Interviewer: The target is a bacterial acyl carrier protein: MHEKSEKSVNSPENIEQRVTDIIVKQLSVNPEQVTATAGFQTDLKADSLDLVEIIMAFEDEFGIASIPEDKAASMKTVGDAIEFIKANATK

The starting design is a 78-residue minibinder: SALEAQARRDYRRLQPAYEPILARLKRDGHEELARQAEEVMRQVDEEIESLSAEETIDAITVGGLEIRRLAREGARLQ

The predicted pose of the binder on its target:
């Protein structure tokens, strides 16, 4: 029974969906492949330039001015990205 | 090795993306941004001489990100 308000649209699940949509568009993968444990390079077959484009898209979508170099280099899985975005998104 | 081949392929993809960015920054008069982009590429070239293949792949990702951010800044200033 879902008596909760429609106002829950800004939940963490909304962020995960927006992340998934970006990855699907950039890598042309199936949404089912985009899981928290999925590695960008190992499972989704992204190369370094694909990652650059994805990171830039995350910045634009979530209003993050600049993802730090050490975070960008350590962002190996979709879950890593979601954790960072949940902590830093402004929109 | 397979990682070495990936690092080499990633680097070769970076150059076609990088050269037009540098040319545009210079053409548009953004000399400081262009200098920063040249320095990023020089640093990548120096680092990969002594890095493992995996470290090289990471360095290419970081360098590519820095260059793309300079391109975004140059476009914003237009």
């Amino acid at each position: 029974m879902h008596e909760k308000s429609e106002k829950s649209v800004n939940s963490p699940e909304n962020i995960e969906q927006r992340v998934t949509d970006i990855i699907v568009k950039q890598l042309s993968v199936n949404p089912e492949q985009v899981t928290a444990t999925a590695g960008f390079q190992t499972d989704l077959k992204a190369d370094s330039l694909d990652l650059v484009e994805i990171i830039m898209a995350f910045e634009d979508e979530f209003g993050i001015a600049s993802i730090p170099e050490d975070k960008a280099a350590s962002m190996k899985t979709v879950g890593d990205a979601i954790e960072f975005i949940k902590a830093n998104a402004t929109k | 090795s397979a990682l070495e081949a990936q690092a080499r392929r990633d680097y070769r993809r970076l150059q076609p993306a990088y050269e037009p960015i540098l040319a545009r920054l210079k053409r548009d008069g953004h000399e400081e941004l262009a200098r920063q982009a040249e320095e990023v590429m020089r640093q990548v070239d120096e680092e990969i001489e002594s890095l493992s293949a995996e470290e090289t792949i990471d360095a290419i990702t970081v360098g590519g990100l820095e260059i793309r951010r300079l391109a975004r800044e140059g476009a914003r200033l237009q």

How does it sit?

Designer: Every structure and outcome here comes from computation, not measurement. The binder's third helix lays L65 against a hydrophobic patch, target V52, I55 and M56, while its R68, R69 and R72 pair with target E53, E59 and D60. From the first helix, D10 and R13 reach the area around target D47, S48 and L49. Each trial alters the best binder so far, called the reference.

Interviewer: What happens with D10->M + L14->I + R72->E?

Designer: Computed binding drops sharply. In the reference, D10 hydrogen-bonds to target S48, L14 grazes target L49, and R72 forms salt bridges with target E59 and D60. Glutamate could be repelled by those acids, but the variant cannot be placed reliably, so its contacts are unknown.

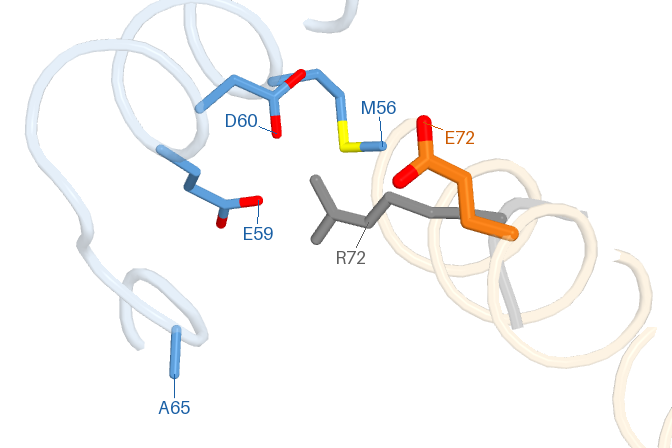
R72->E overlaid on the earlier pose near target M56, E59 and D60, with the old side chain gray, the new one orange and target residues blue. Throughout, dashed lines are the polar contacts of just the one model drawn; the text counts only contacts that most of the models share.

Interviewer: And L65->Y + R68->Y + R72->H, all in the third helix?

Designer: That is a far poorer predicted binder. Y65 reaches more of the target than leucine and hydrogen-bonds to target E59 and the I67 backbone, but binder R69 loses its own bond to that backbone. Y68 and H72 give up the salt bridges to target E53, E59 and D60. Extra aromatic contact apparently cannot replace charge pairing.

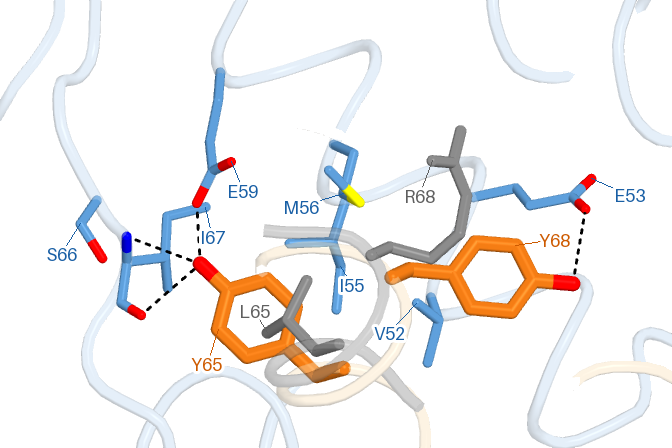
L65->Y and R68->Y with target V52, E53, I55, M56, E59 and I67.

Interviewer: What about R13->K + L14->W + D58->I?

Designer: This design is predicted to bind more tightly and becomes the reference. K13 keeps arginine's contacts with target D47 and L49 but drops its salt bridge to target D50. W14 has no stable partner, and I58 trades a salt bridge with target K76 for a brush with target A73. Binder A17 now rests on target L49, so the first helix may sit better, though no single change can take the credit.

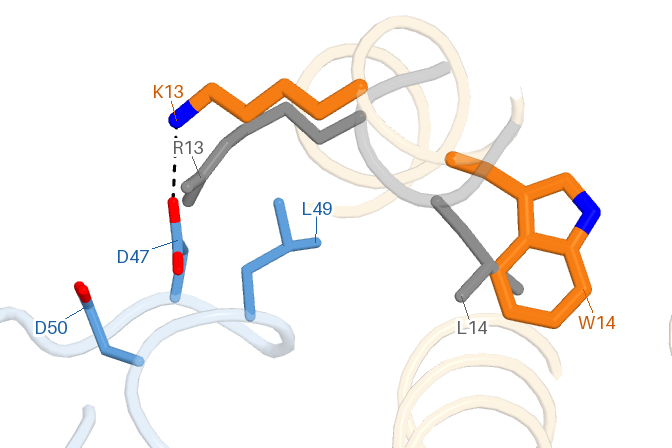
R13->K and L14->W near target D47, L49 and D50.

Interviewer: How does I60->V + V62->I + L65->S fare?

Designer: It is predicted to bind far more weakly, with no dependable placement on the target. The original third-helix residues touch target S48, E69 and the hydrophobic patch, respectively. Small, polar serine would cover that patch poorly, although its effect is not isolated.

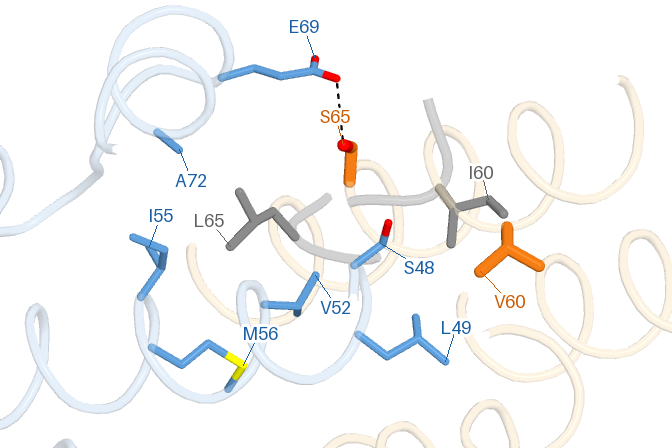
L65->S and I60->V with target S48, V52, I55 and M56.

Interviewer: What does E66->R do?

Designer: Computed binding goes up, and the change is carried forward. E66, in the third helix, has no lasting target contact in the reference, whereas arginine lies against target E69 and forms a salt bridge with it. Offering this acid an opposite charge seems to outweigh a lost contact between binder T61 and target L51.

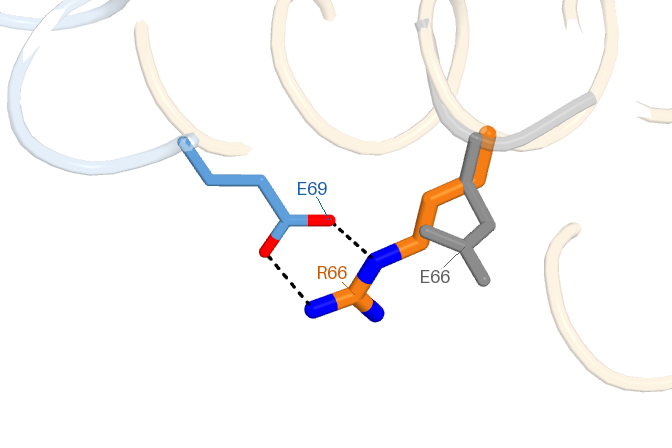
E66->R beside target E69.

Interviewer: And K26->R + G64->I + R68->L?

Designer: Together they are predicted to weaken binding greatly. Position 26 stays off the interface. G64 only skims target V52, while isoleucine presses on target S48, L49 and V52. L68 keeps hydrophobic contact but cannot pair with target E53. Binder K13, A17 and Y18 all lose their packing against target L49, so crowding and lost charge are both plausible causes.

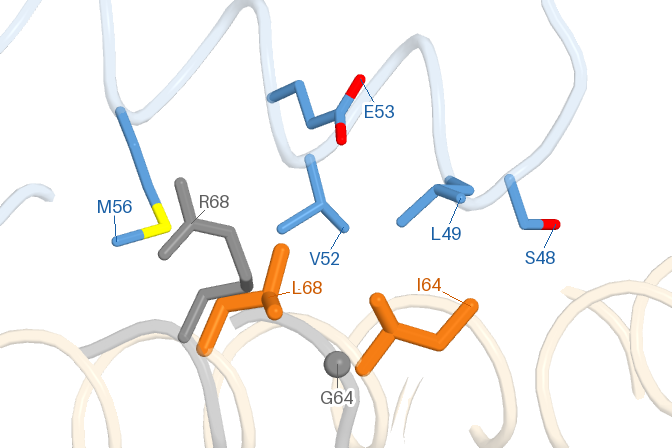
R68->L and G64->I with target S48, L49, V52, E53 and M56.

Interviewer: What comes of S50->T + I58->D + G64->I?

Designer: The result is a poorer predicted binder. Position 50, in the second helix, makes no steady contact, and D58 regains the salt bridge to target K76. I64 again meets target S48, L49 and V52, while binder Y18, I60 and L65 lose contact with target L49, S48 and I55, respectively. Glycine may allow a close approach that a branched side chain obstructs.

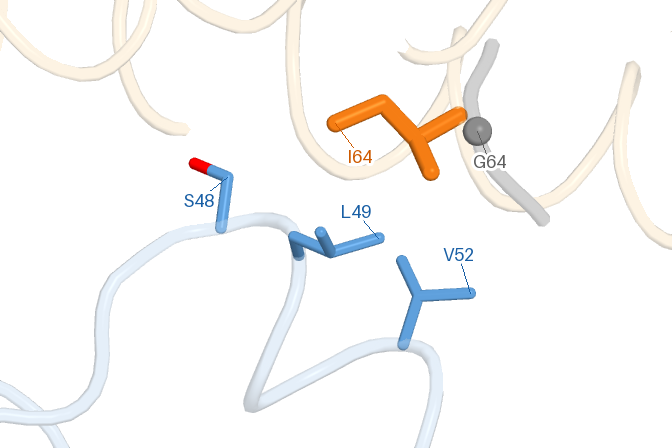
G64->I against target S48, L49 and V52.

Interviewer: How about K13->Y + T61->F + R72->V?

Designer: Computed binding goes down. In the third helix, F61 replaces a hydrogen bond to target S48 with broad packing on target L51, V52, I55, A72 and A73. However, Y13 lets go of target D47 and L49, and V72 loses the salt bridges to target E59 and D60. Those losses could mask any benefit from phenylalanine.

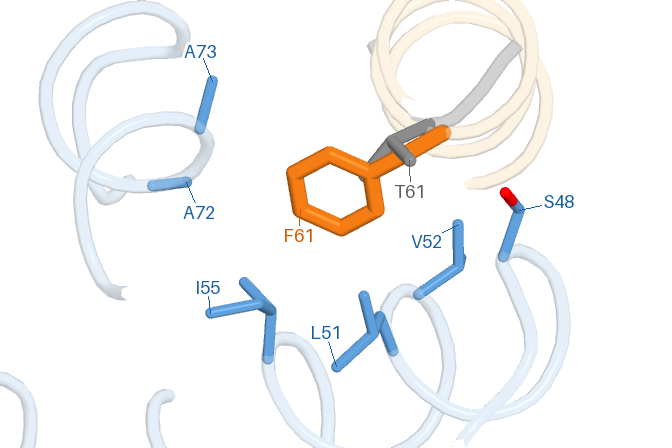
T61->F among target S48, L51, V52, I55, A72 and A73.

Interviewer: What is the effect of D10->K + I57->Y + G64->Q?

Designer: They are predicted to impair binding severely. Lysine removes a negative charge near target D47, yet finds no partner and forfeits the hydrogen bond to target S48. Y57 and Q64 turn glancing contacts into fuller ones around target Q41, S48 and L49. Meanwhile binder I60 and T61 lose target S48, and K13 loses target L49. Bulk at 64 may again be displacing its neighbours.

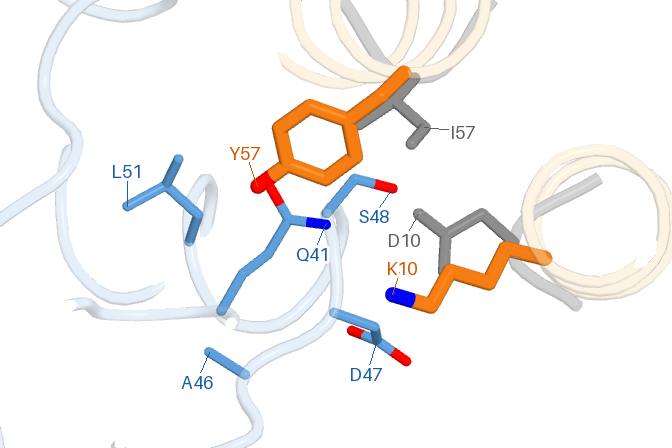
I57->Y and D10->K near target Q41, D47 and S48.

Interviewer: And E31->P, in the second helix?

Designer: Predicted binding is essentially unchanged, so the reference stays. Neither residue engages the target. Proline can disrupt a helix, but seems tolerated here.

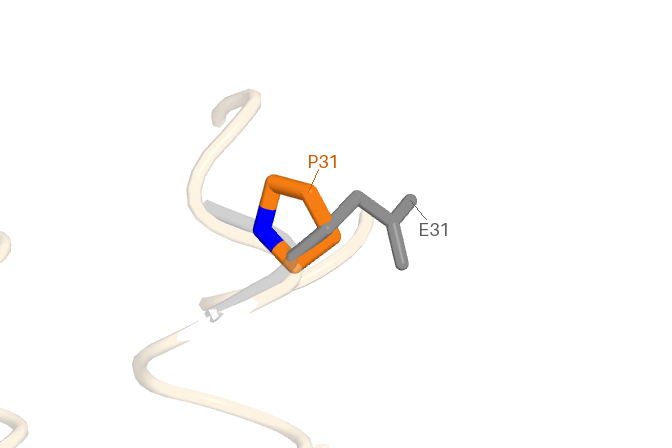
E31->P, with no target residue close enough to draw.

Interviewer: What happens with D10->Q + K13->N + A17->F, along the first helix?

Designer: This variant is predicted to bind more weakly. Q10 touches target D47 and bonds to the backbone of target S48, and F17 rests on target L49 as alanine does. Short, neutral N13 loses the salt bridge to target D47 and most contact with L49, which may account for the decline.

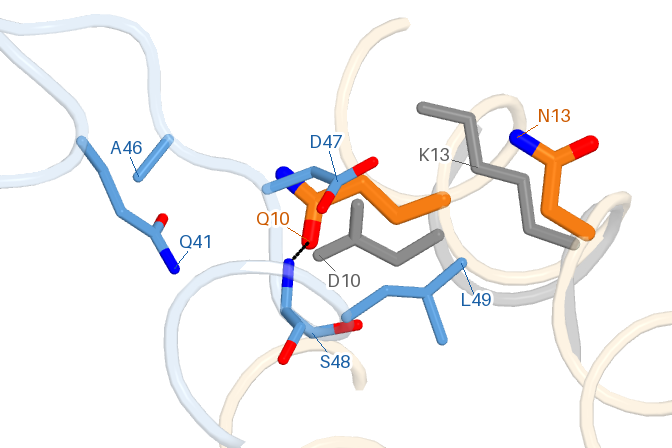
D10->Q and K13->N near target D47, S48 and L49.

Interviewer: How does K13->R + E46->R + R68->L do?

Designer: Computed binding falls steeply. R13 still pairs with target D47 but leaves target L49, position 46 stays out of contact, and L68 loses target E53. Binder D10 and I60 also lose packing on target S48, as does A17 on target L49, suggesting that this whole edge loosens.

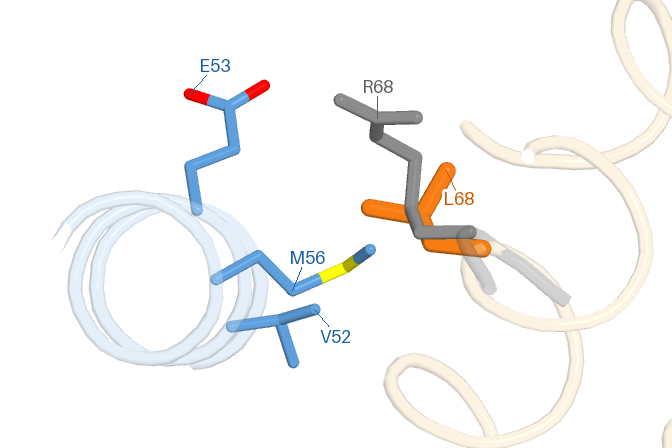
R68->L beside target V52, E53 and M56.

Interviewer: And Y18->H + P20->A + R68->L?

Designer: That combination is predicted to weaken binding. In the first helix, the smaller H18 hardly reaches target L49, where tyrosine sits snugly, and position 20 has no partner either way. L68 again loses target E53, while binder K13 and A17 slip off target L49, and I60 off target S48.

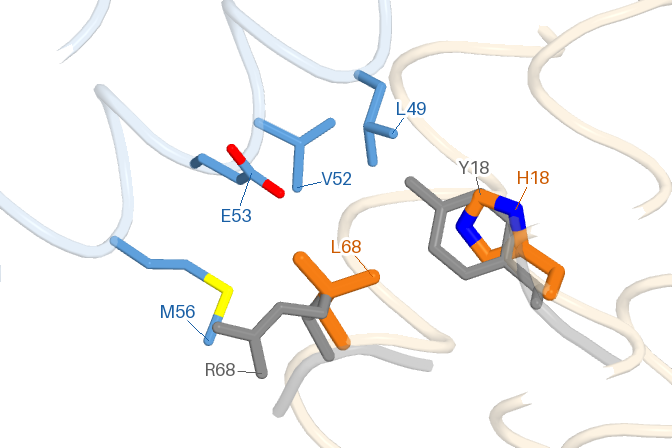
R68->L and Y18->H with target L49, V52, E53 and M56.

Interviewer: What about A23->G + K26->R + Q78->N?

Designer: Computed binding holds about level, and the changes are not kept. Positions 23 and 26 in the first helix and 78 at the chain's end lack stable target contacts before and after.

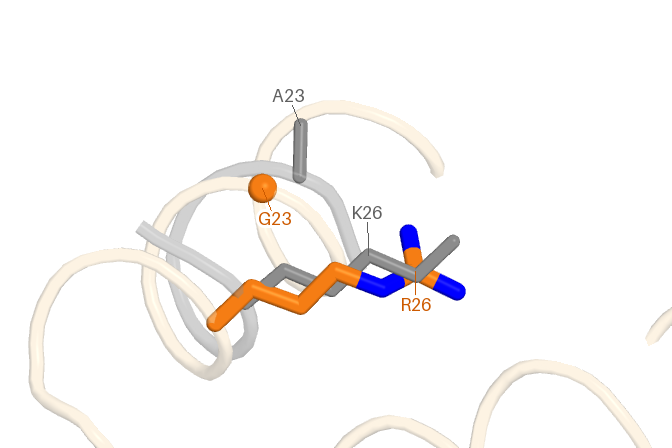
A23->G and K26->R, with no target residue in range.

Interviewer: What does R68->L do alone?

Designer: It makes a poorer predicted binder. Leucine retains target V52 and M56 but loses E53, whereas arginine serves both surfaces with its long hydrocarbon stem and charged tip. Binder K13 and A17 again lose target L49, and I60 loses target S48, so R68 appears to steady the wider interface too.

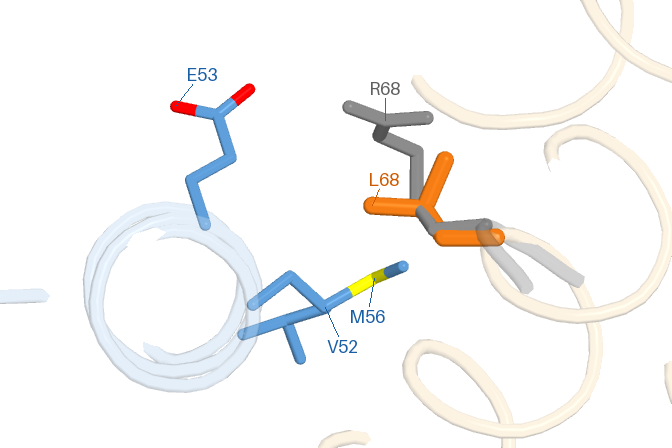
R68->L facing target V52, E53 and M56.

Interviewer: How does Q6->R + I60->F + R66->A turn out?

Designer: It is predicted to bind much more weakly. In the first helix, R6 goes beyond glutamine's faint contacts, bonding to the backbone of target Q41 and touching target K45. But F60 scarcely meets target S48, binder T61 loses its hydrogen bond there, and A66 cannot pair with target E69. Either site could contribute to the loss.

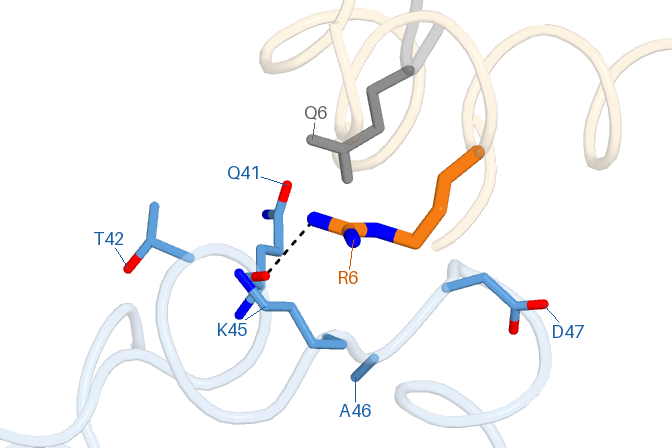
Q6->R near target Q41, K45 and A46.

Interviewer: And I58->D alone?

Designer: Predicted binding stays about the same, so I58 remains. Aspartate swaps a light touch on target A73 for a salt bridge with target K76, and the contacts do not explain why that brings no gain. It hints that position 58 drives neither the earlier improvement alongside R13->K + L14->W nor the decline alongside S50->T + G64->I.

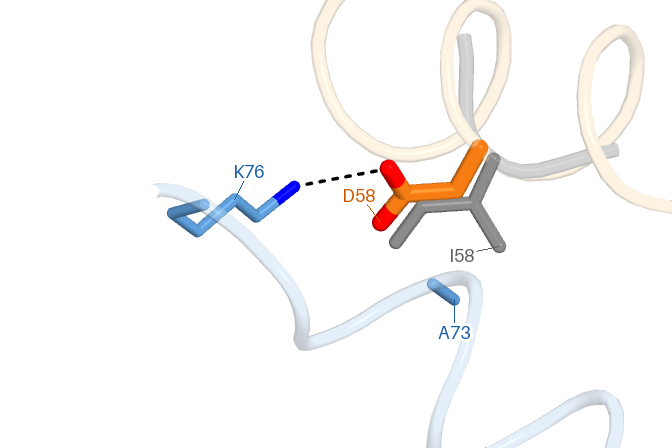
I58->D near target A73 and K76.

Interviewer: Which design is best overall?

Designer: The one carrying R13->K + L14->W + D58->I + E66->R, a far better predicted binder than the start, with a confidently modelled interface: SALEAQARRDYRKWQPAYEPILARLKRDGHEELARQAEEVMRQVDEEIESLSAEETIIAITVGGLRIRRLAREGARLQ

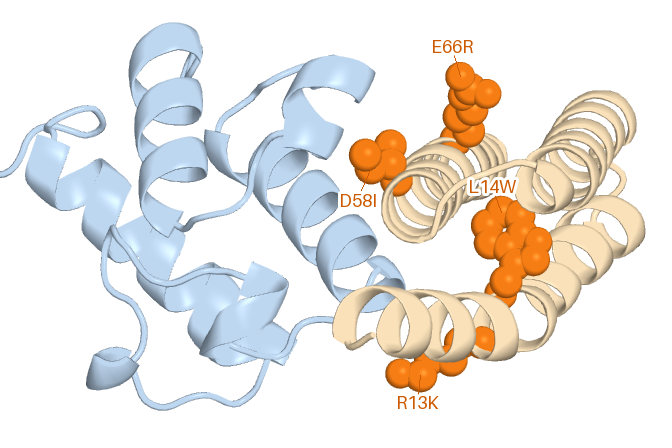
The final complex, with the target pale blue, the binder pale orange and side chains that differ from the start as orange spheres.

Interviewer: So what does this target want from a binder?

Designer: The predictions favor a helix with a hydrophobic centre and positive charges around it. Binder L65 covers target V52 and I55, while arginines meet the target's acids: R66 with E69, R68 with E53, R69 with E59, and R72 with E59 and D60. The last three also lie against target M56. The evidence is clearest for R66 and R68, where single changes isolate the effect.

At the other edge, they favor binder D10 and T61 hydrogen-bonding to target S48 with I60 alongside, a positive K13 at target D47, and nonpolar contact from A17 and Y18 on target L49. Glycine seems to suit binder position 64. These preferences rest on contacts and combined changes, so they are less certain.

The predictions disfavor designs that remove the interface arginines, put a small polar residue at 65 or add bulk at 64. New contacts tend not to pay when they cost the existing hold on target S48, L49 and the acids around M56.